# Tuning a minibinder against a ubiquitin-like domain

The target is a ubiquitin-like domain-containing protein from Bacillota, and the sequence used here may be a single domain of it.

Target sequence: MDYIMITLQTADGRQADLKVPAFVPVGDLLDMLEEALQLRKGPQTRLQAEPLGRILQSAKTLGEQGVCHGALLTVIS

The binding site spans a helix with both acidic and hydrophobic side chains, the neighboring strands and their adjoining loops. The binder is an 84-residue minibinder.

Starting design: GITKEDLEYLKNYAIENGLYDEKNKPKKLEDIKDPRVREIYDKIEKELSDEIPDMVFEFFRENGAKPPPMLLRIFARFIIILLQ

This is the structural model for those sequences.
Amino acid sequence: MDYIMITLQTADGRQADLKVPAFVPVGDLLDMLEEALQLRKGPQTRLQAEPLGRILQSAKTLGEQGVCHGALLTVIS
Amino acid sequence: GITKEDLEYLKNYAIENGLYDEKNKPKKLEDIKDPRVREIYDKIEKELSDEIPDMVFEFFRENGAKPPPMLLRIFARFIIILLQ
């Protein structure tokens, strides 16, 4: 059971430091972030992770894709 | 506590009522008409702890299903509140 601290950068330029579940598929996490932060998103919305340098797969969790504490997650529409 | 039978009931209710379709998603817990479904969600909210989301996501993964949207809403508020 792992929660990690990340910085979220939204498409409209907002940044927020969040505690997020590393065990939730990214697609579900985006739905949760949409609810919690009133993000606008669609079926093409993705997260890009730094310093990893990857666009994350929606079907996998943050943990499965090696996202660590302190990562920057950028919303890509 | 929250049981596997409770989660199975929520899964079946969501499937039978097409709740994964955006047009059918309830906006509030109060919009759910099935009293047993309302009771289960009330119990989840009242007993919510760090361990509950992990257990729920594992259940749905093991059953090849997605968590119903209302669960994601409950967890979203819980997780963001923890950062407050």

Each round makes one substitution in the binder and compares the result with the best design so far. All structures and binding effects are computed, and none is measured in a lab.

Round 1. Problem: What is the expected binding outcome of P53→M? Solution: Probably improved binding. In the binder's third helix, proline rests against target F23, while methionine reaches both F23 and Y3. Binder D50 also gains a side-chain hydrogen bond to target Y3, and binder L72 meets target D28. A longer, flexible hydrophobic chain plausibly fits these aromatic rings better. M53 is carried forward.

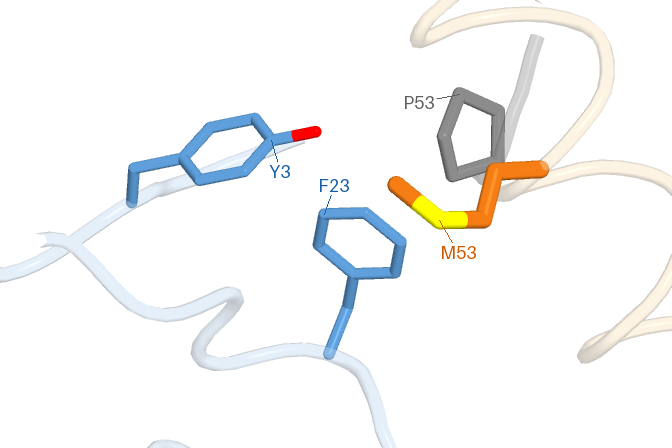
P53→M beside target Y3 and F23, with the old side chain gray, the new one orange and target residues blue. In every panel, a dashed line is a polar contact in that particular model; the discussion ignores those that don't recur across predictions.

Round 2. Problem: Quick sanity check on L83→I: gain, loss, or wash? Solution: A predicted wash. In the binder's terminal strand, leucine touches target M5 and D17 and forms a backbone hydrogen bond with D17. Isoleucine trades these for contact with target L18, apparently an even exchange. L83 stays.

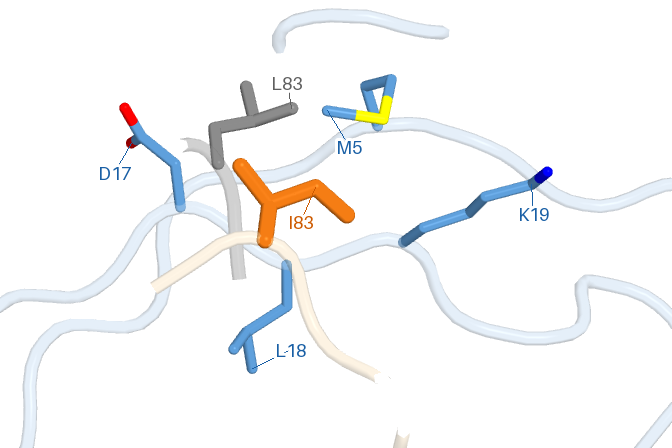
L83→I with target M5, D17, L18 and K19.

Round 3. Problem: Would D50→S hurt how this binder sticks to the target? Solution: Yes, it's predicted to hurt. The third-helix aspartate lies against target M1 and Y3 and hydrogen-bonds to Y3. Serine still touches Y3 but loses the bond and the M1 contact, which likely explains the cost. D50 stays.

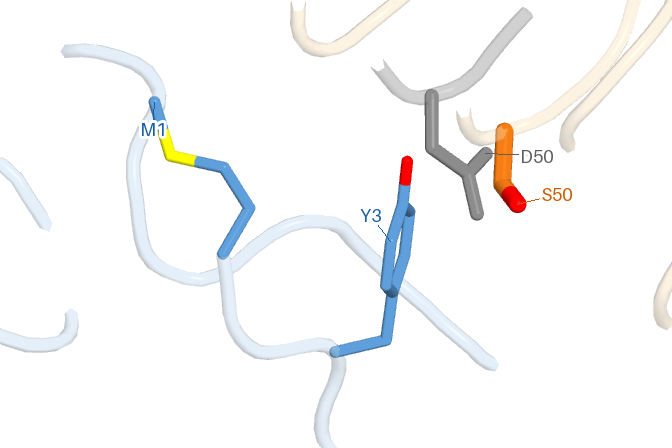
D50→S with target M1 and Y3.

Round 4. Problem: What should we expect from D54→K? Solution: Binding is predicted to improve. The third-helix aspartate touches target M1 and F23. Lysine keeps the F23 contact and forms a salt bridge with target D2, while binder R61 gains a hydrogen bond to the backbone of target A59. Either the charge or the longer reach could be helping. K54 joins M53 in the best design so far.

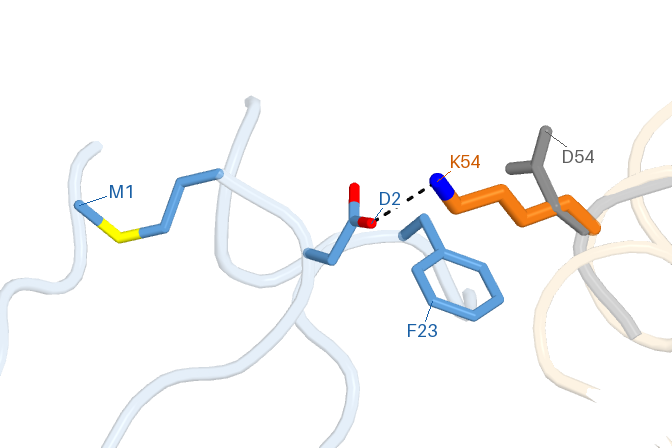
D54→K with target M1, D2 and F23.

Round 5. Problem: Is A76→W a gain, a loss, or a wash? Solution: A large predicted loss. Alanine in the binder's fourth helix sits against target M32 and E35. Tryptophan touches M32 and A36 instead, and binder R61, L72 and R73 each lose a packing contact. Binder E22 also ends up near the like-charged target E34. The bulky ring probably disturbs a close fit between helices. A76 stays.

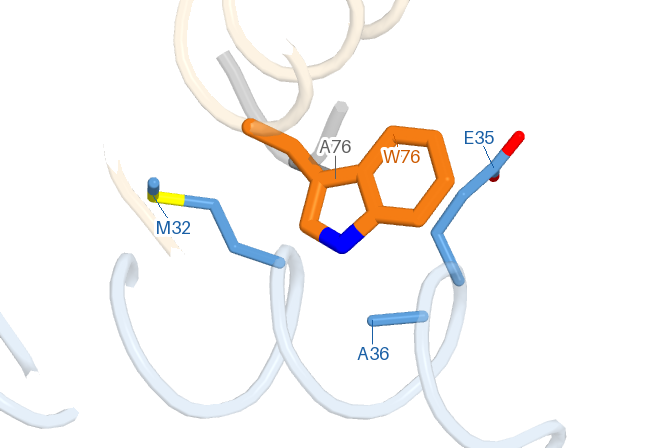
A76→W with target M32, E35 and A36.

Round 6. Problem: Would R61→H weaken the binder's hold? Solution: Yes, weaker binding is predicted. From the third helix, arginine touches target P25, hydrogen-bonds to the A59 backbone and forms a salt bridge with E64. Histidine manages only a hydrogen bond to E64, and binder F57 loses contact with target P25. The ring may fit this spot poorly. R61 stays.

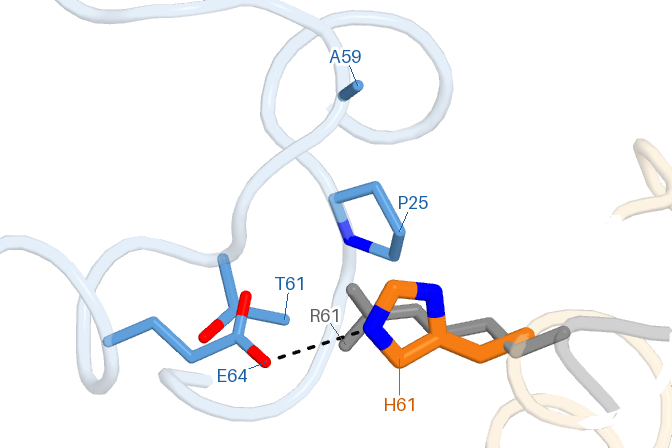
R61→H with target P25, A59, T61 and E64.

Round 7. Problem: What is the expected outcome of K66→Y? Solution: Much weaker predicted binding. This binder loop lysine forms salt bridges with D28 and D31 on the target helix, whereas tyrosine only grazes D28. Binder R61 and P67 lose contacts too. A neutral ring presumably cannot replace a positive charge beside two acids. K66 stays.

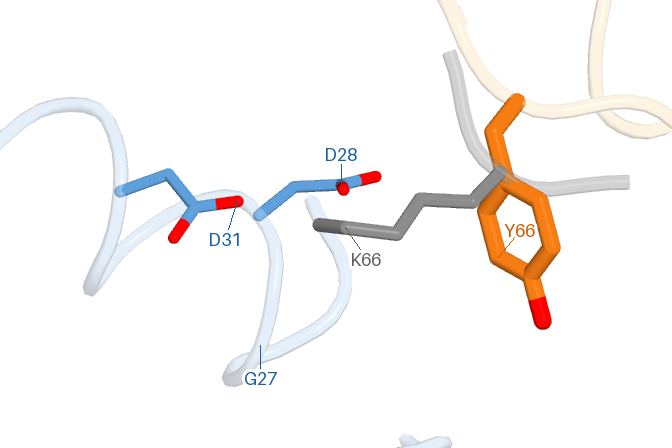
K66→Y with target G27, D28 and D31.

Round 8. Problem: Quick check on F75→W: gain, loss, or wash? Solution: A large computed loss. Phenylalanine in the fourth helix lies against target M32, but tryptophan hardly reaches it despite being bigger. The wider ring may be unable to settle into the same space, though this one contact hardly explains so large a drop. F75 stays.

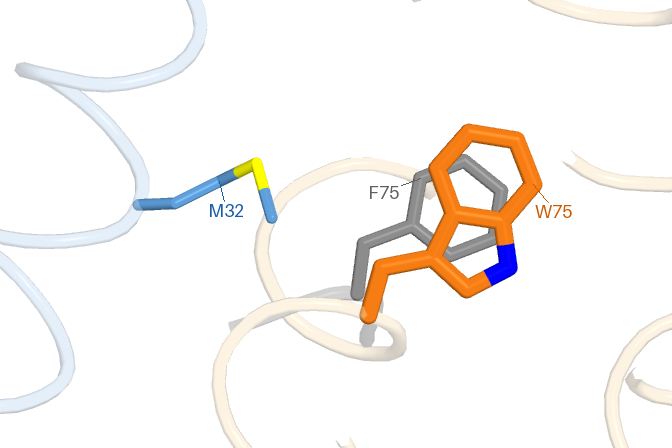
F75→W with target M32.

Round 9. Problem: Would K54→E hurt binding? Solution: No, the prediction shows no real effect. Glutamate gives up the salt bridge and puts a negative charge near target D2, yet keeps the F23 contact. Meanwhile, binder F78 gains contact with target Y3, and binder I79 with target L18 and V20. These gains may compensate, or length may matter more than charge here. K54 stays.

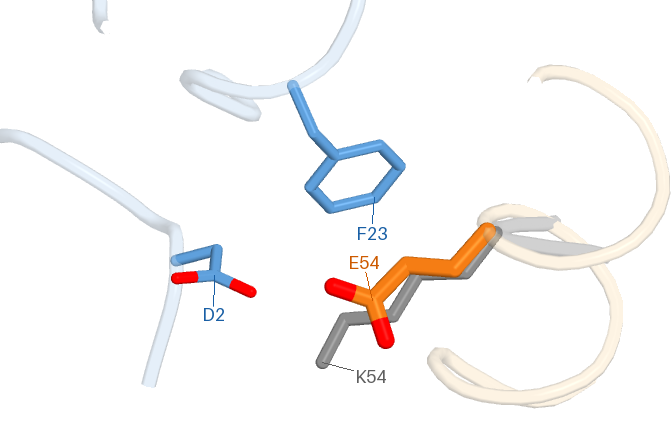
K54→E with target D2 and F23.

Round 10. Problem: How is M53→D expected to affect binding? Solution: Predicted binding falls sharply. Methionine rests on target F23, while the aspartate variant cannot be placed reliably on the target, leaving no contacts to compare. A short, charged group is probably a poor match for this aromatic patch. M53 stays.

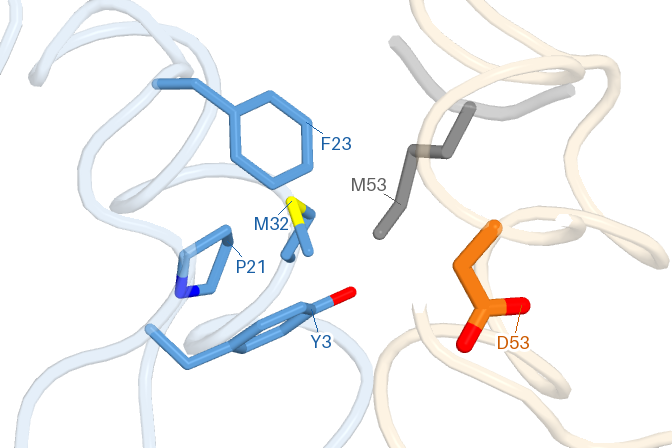
M53→D with target Y3, P21, F23 and M32.

Round 11. Problem: Gain, loss, or wash for L72→R? Solution: A large predicted loss. The fourth-helix leucine nestles against target D28, D31 and M32. Arginine swaps all that for a salt bridge with D31, and binder F57 and P67 each lose a contact. One charge pair seems a poor trade for snug packing. L72 stays.

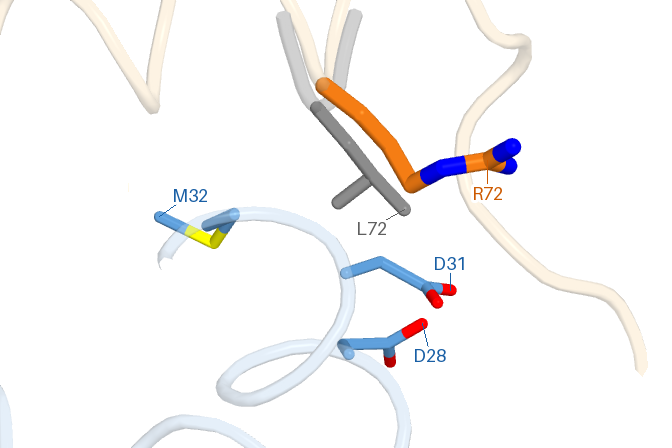
L72→R with target D28, D31 and M32.

Round 12. Problem: Would I80→M loosen the binder's grip? Solution: No, modelled binding is about the same. In the binder's strand, isoleucine touches target A36. Methionine instead lies against target K19 and makes a backbone hydrogen bond with it. The two arrangements appear comparable, and I80 stays.

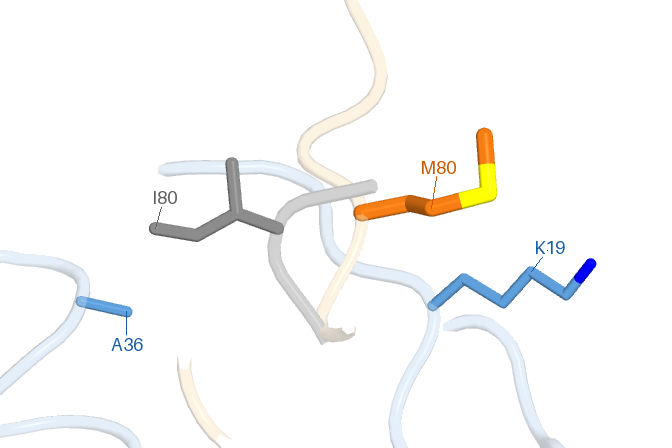
I80→M with target K19 and A36.

Round 13. Problem: What is the expected binding outcome of R61→F? Solution: Probably greatly diminished binding. Phenylalanine keeps contact with target P25 but loses arginine's polar links to A59 and E64. Binder M53 and F57 lose their respective contacts with target F23 and P25, and binder D50 rearranges its bonds. As with histidine, a ring here may unsettle nearby packing. R61 stays.

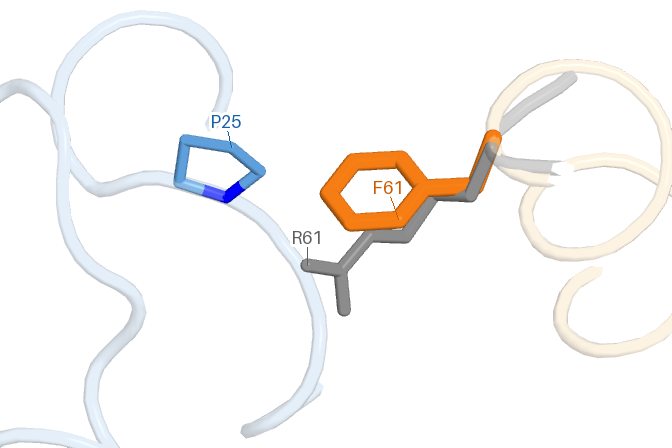
R61→F with target P25, the old binder laid onto the new pose.

Round 14. Problem: Quick sanity check on K66→L: gain, loss, or wash? Solution: A large predicted loss. Both salt bridges to target D28 and D31 vanish, and leucine merely brushes F23 and D28. The binder shifts, and its D50 and R61 lose hydrogen bonds. With two uncharged replacements faring badly, positive charge looks important here. K66 stays.

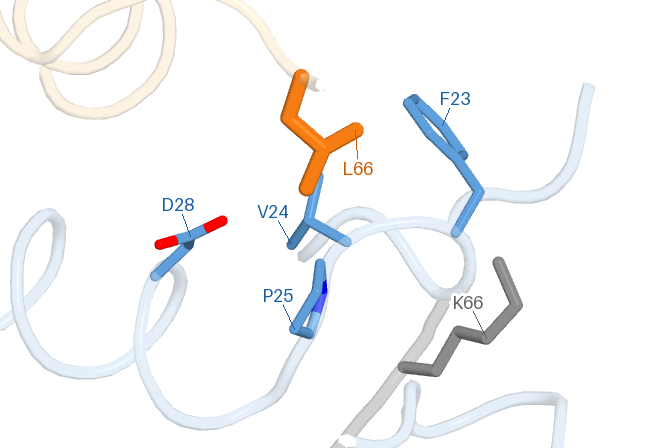
K66→L with target F23, V24, P25 and D28, the old binder laid onto the new pose.

Round 15. Problem: Would L82→R hurt how the binder sticks? Solution: No, little change is expected. This strand leucine has no consistent target contact in the best design so far. Arginine reaches target Y3, while binder R61 and P67 each lose a contact, perhaps cancelling any benefit. L82 stays.

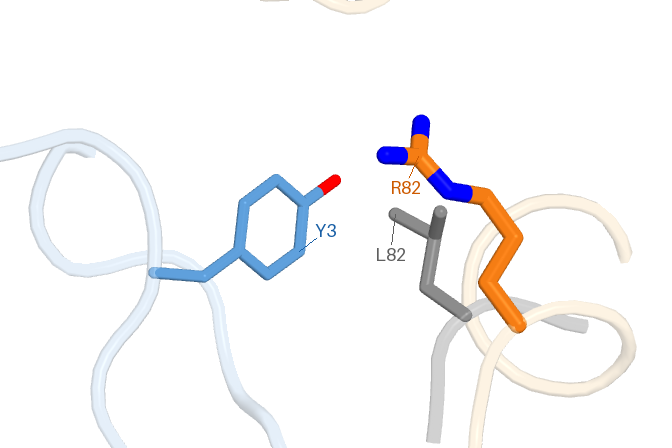
L82→R with target Y3.

Round 16. Problem: What should we expect from L83→A? Solution: Much stronger predicted binding. Leucine at this stage touches target L18, whereas alanine sits against target D17 and forms a backbone hydrogen bond with it. Binder I79 gains contacts with target V20, L33 and A36, although binder R61 leaves target P25. Since the similarly sized isoleucine makes little difference, shedding bulk may be what lets the strand settle. A83 is carried forward.

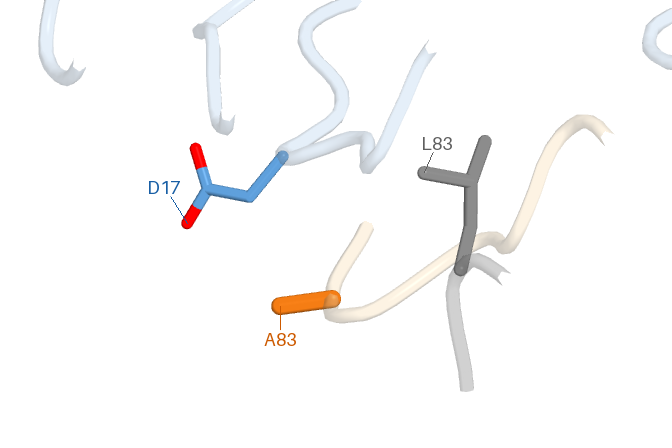
L83→A with target D17, the old binder laid onto the new pose.

Round 17. Problem: Is L82→E a gain, a loss, or a wash? Solution: A large computed loss. With A83 in place, binder L82 touches target M5, D17, L18 and K19 and shares a backbone hydrogen bond with D17. Glutamate holds none of these, and binder I79 loses its new contacts. Unlike in round 15, the leucine is now part of the interface, which may explain why a charged replacement costs so much. L82 stays.

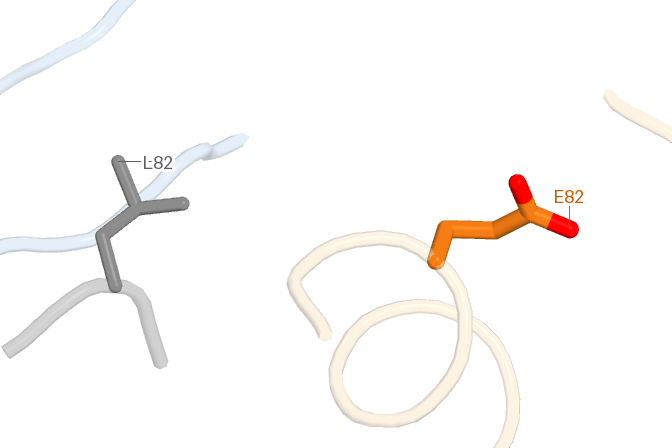
L82→E, with the old binder laid onto the new pose.

Round 18. Problem: Would R61→P hurt binding? Solution: No, it is predicted to make little difference. By now arginine holds only its salt bridge with target E64. Proline makes no lasting target contact, and binder L82 loses touch with target K19. The bridge seems dispensable in this setting, though the contacts don't explain why a helix tolerates proline here. R61 stays.

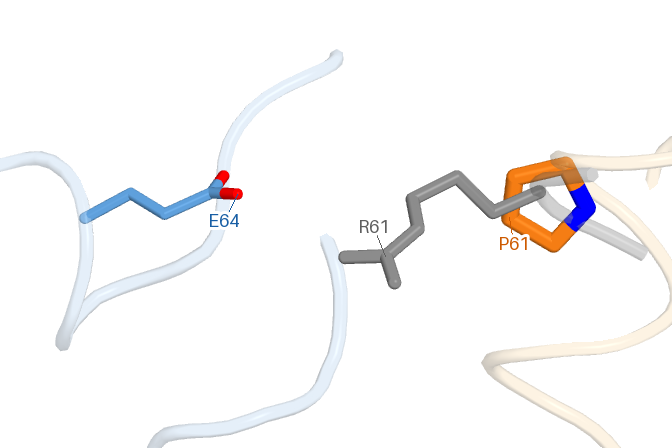
R61→P with target E64.

The best design overall is P53→M/D54→K/L83→A, from round 16. It is predicted to bind far better than the starting design, and its interface is modelled with confidence.

Final design: GITKEDLEYLKNYAIENGLYDEKNKPKKLEDIKDPRVREIYDKIEKELSDEIMKMVFEFFRENGAKPPPMLLRIFARFIIILAQ

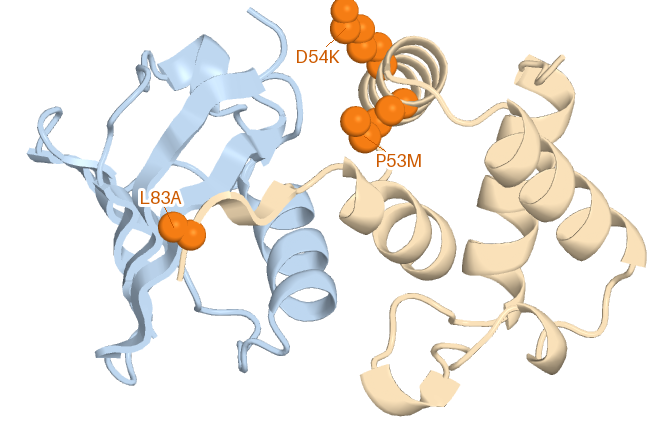
The final complex, with the target pale blue, the binder pale orange and the side chains that differ from the start as orange spheres.

So what does this target want from a binder? Along its strand, the predictions favor backbone pairing with target D17 and K19, supported by hydrophobic side chains at binder positions 79 to 82 and a small alanine at 83. Around target Y3 and F23, they favor a hydrogen-bonding aspartate at binder position 50, a hydrophobic methionine at 53 and a longer side chain at 54, where lysine and glutamate do about equally well.

On the target helix, the predictions favor binder K66 beside the acidic D28 and D31, with binder L72, F75 and A76 fitted closely around target M32. At binder position 61, arginine serves, and proline is tolerated in the final setting. They disfavor aromatic rings at 61, tryptophan at 75 or 76, uncharged replacements at 66, and charged residues in place of the packed side chains at 53, 72 and 82.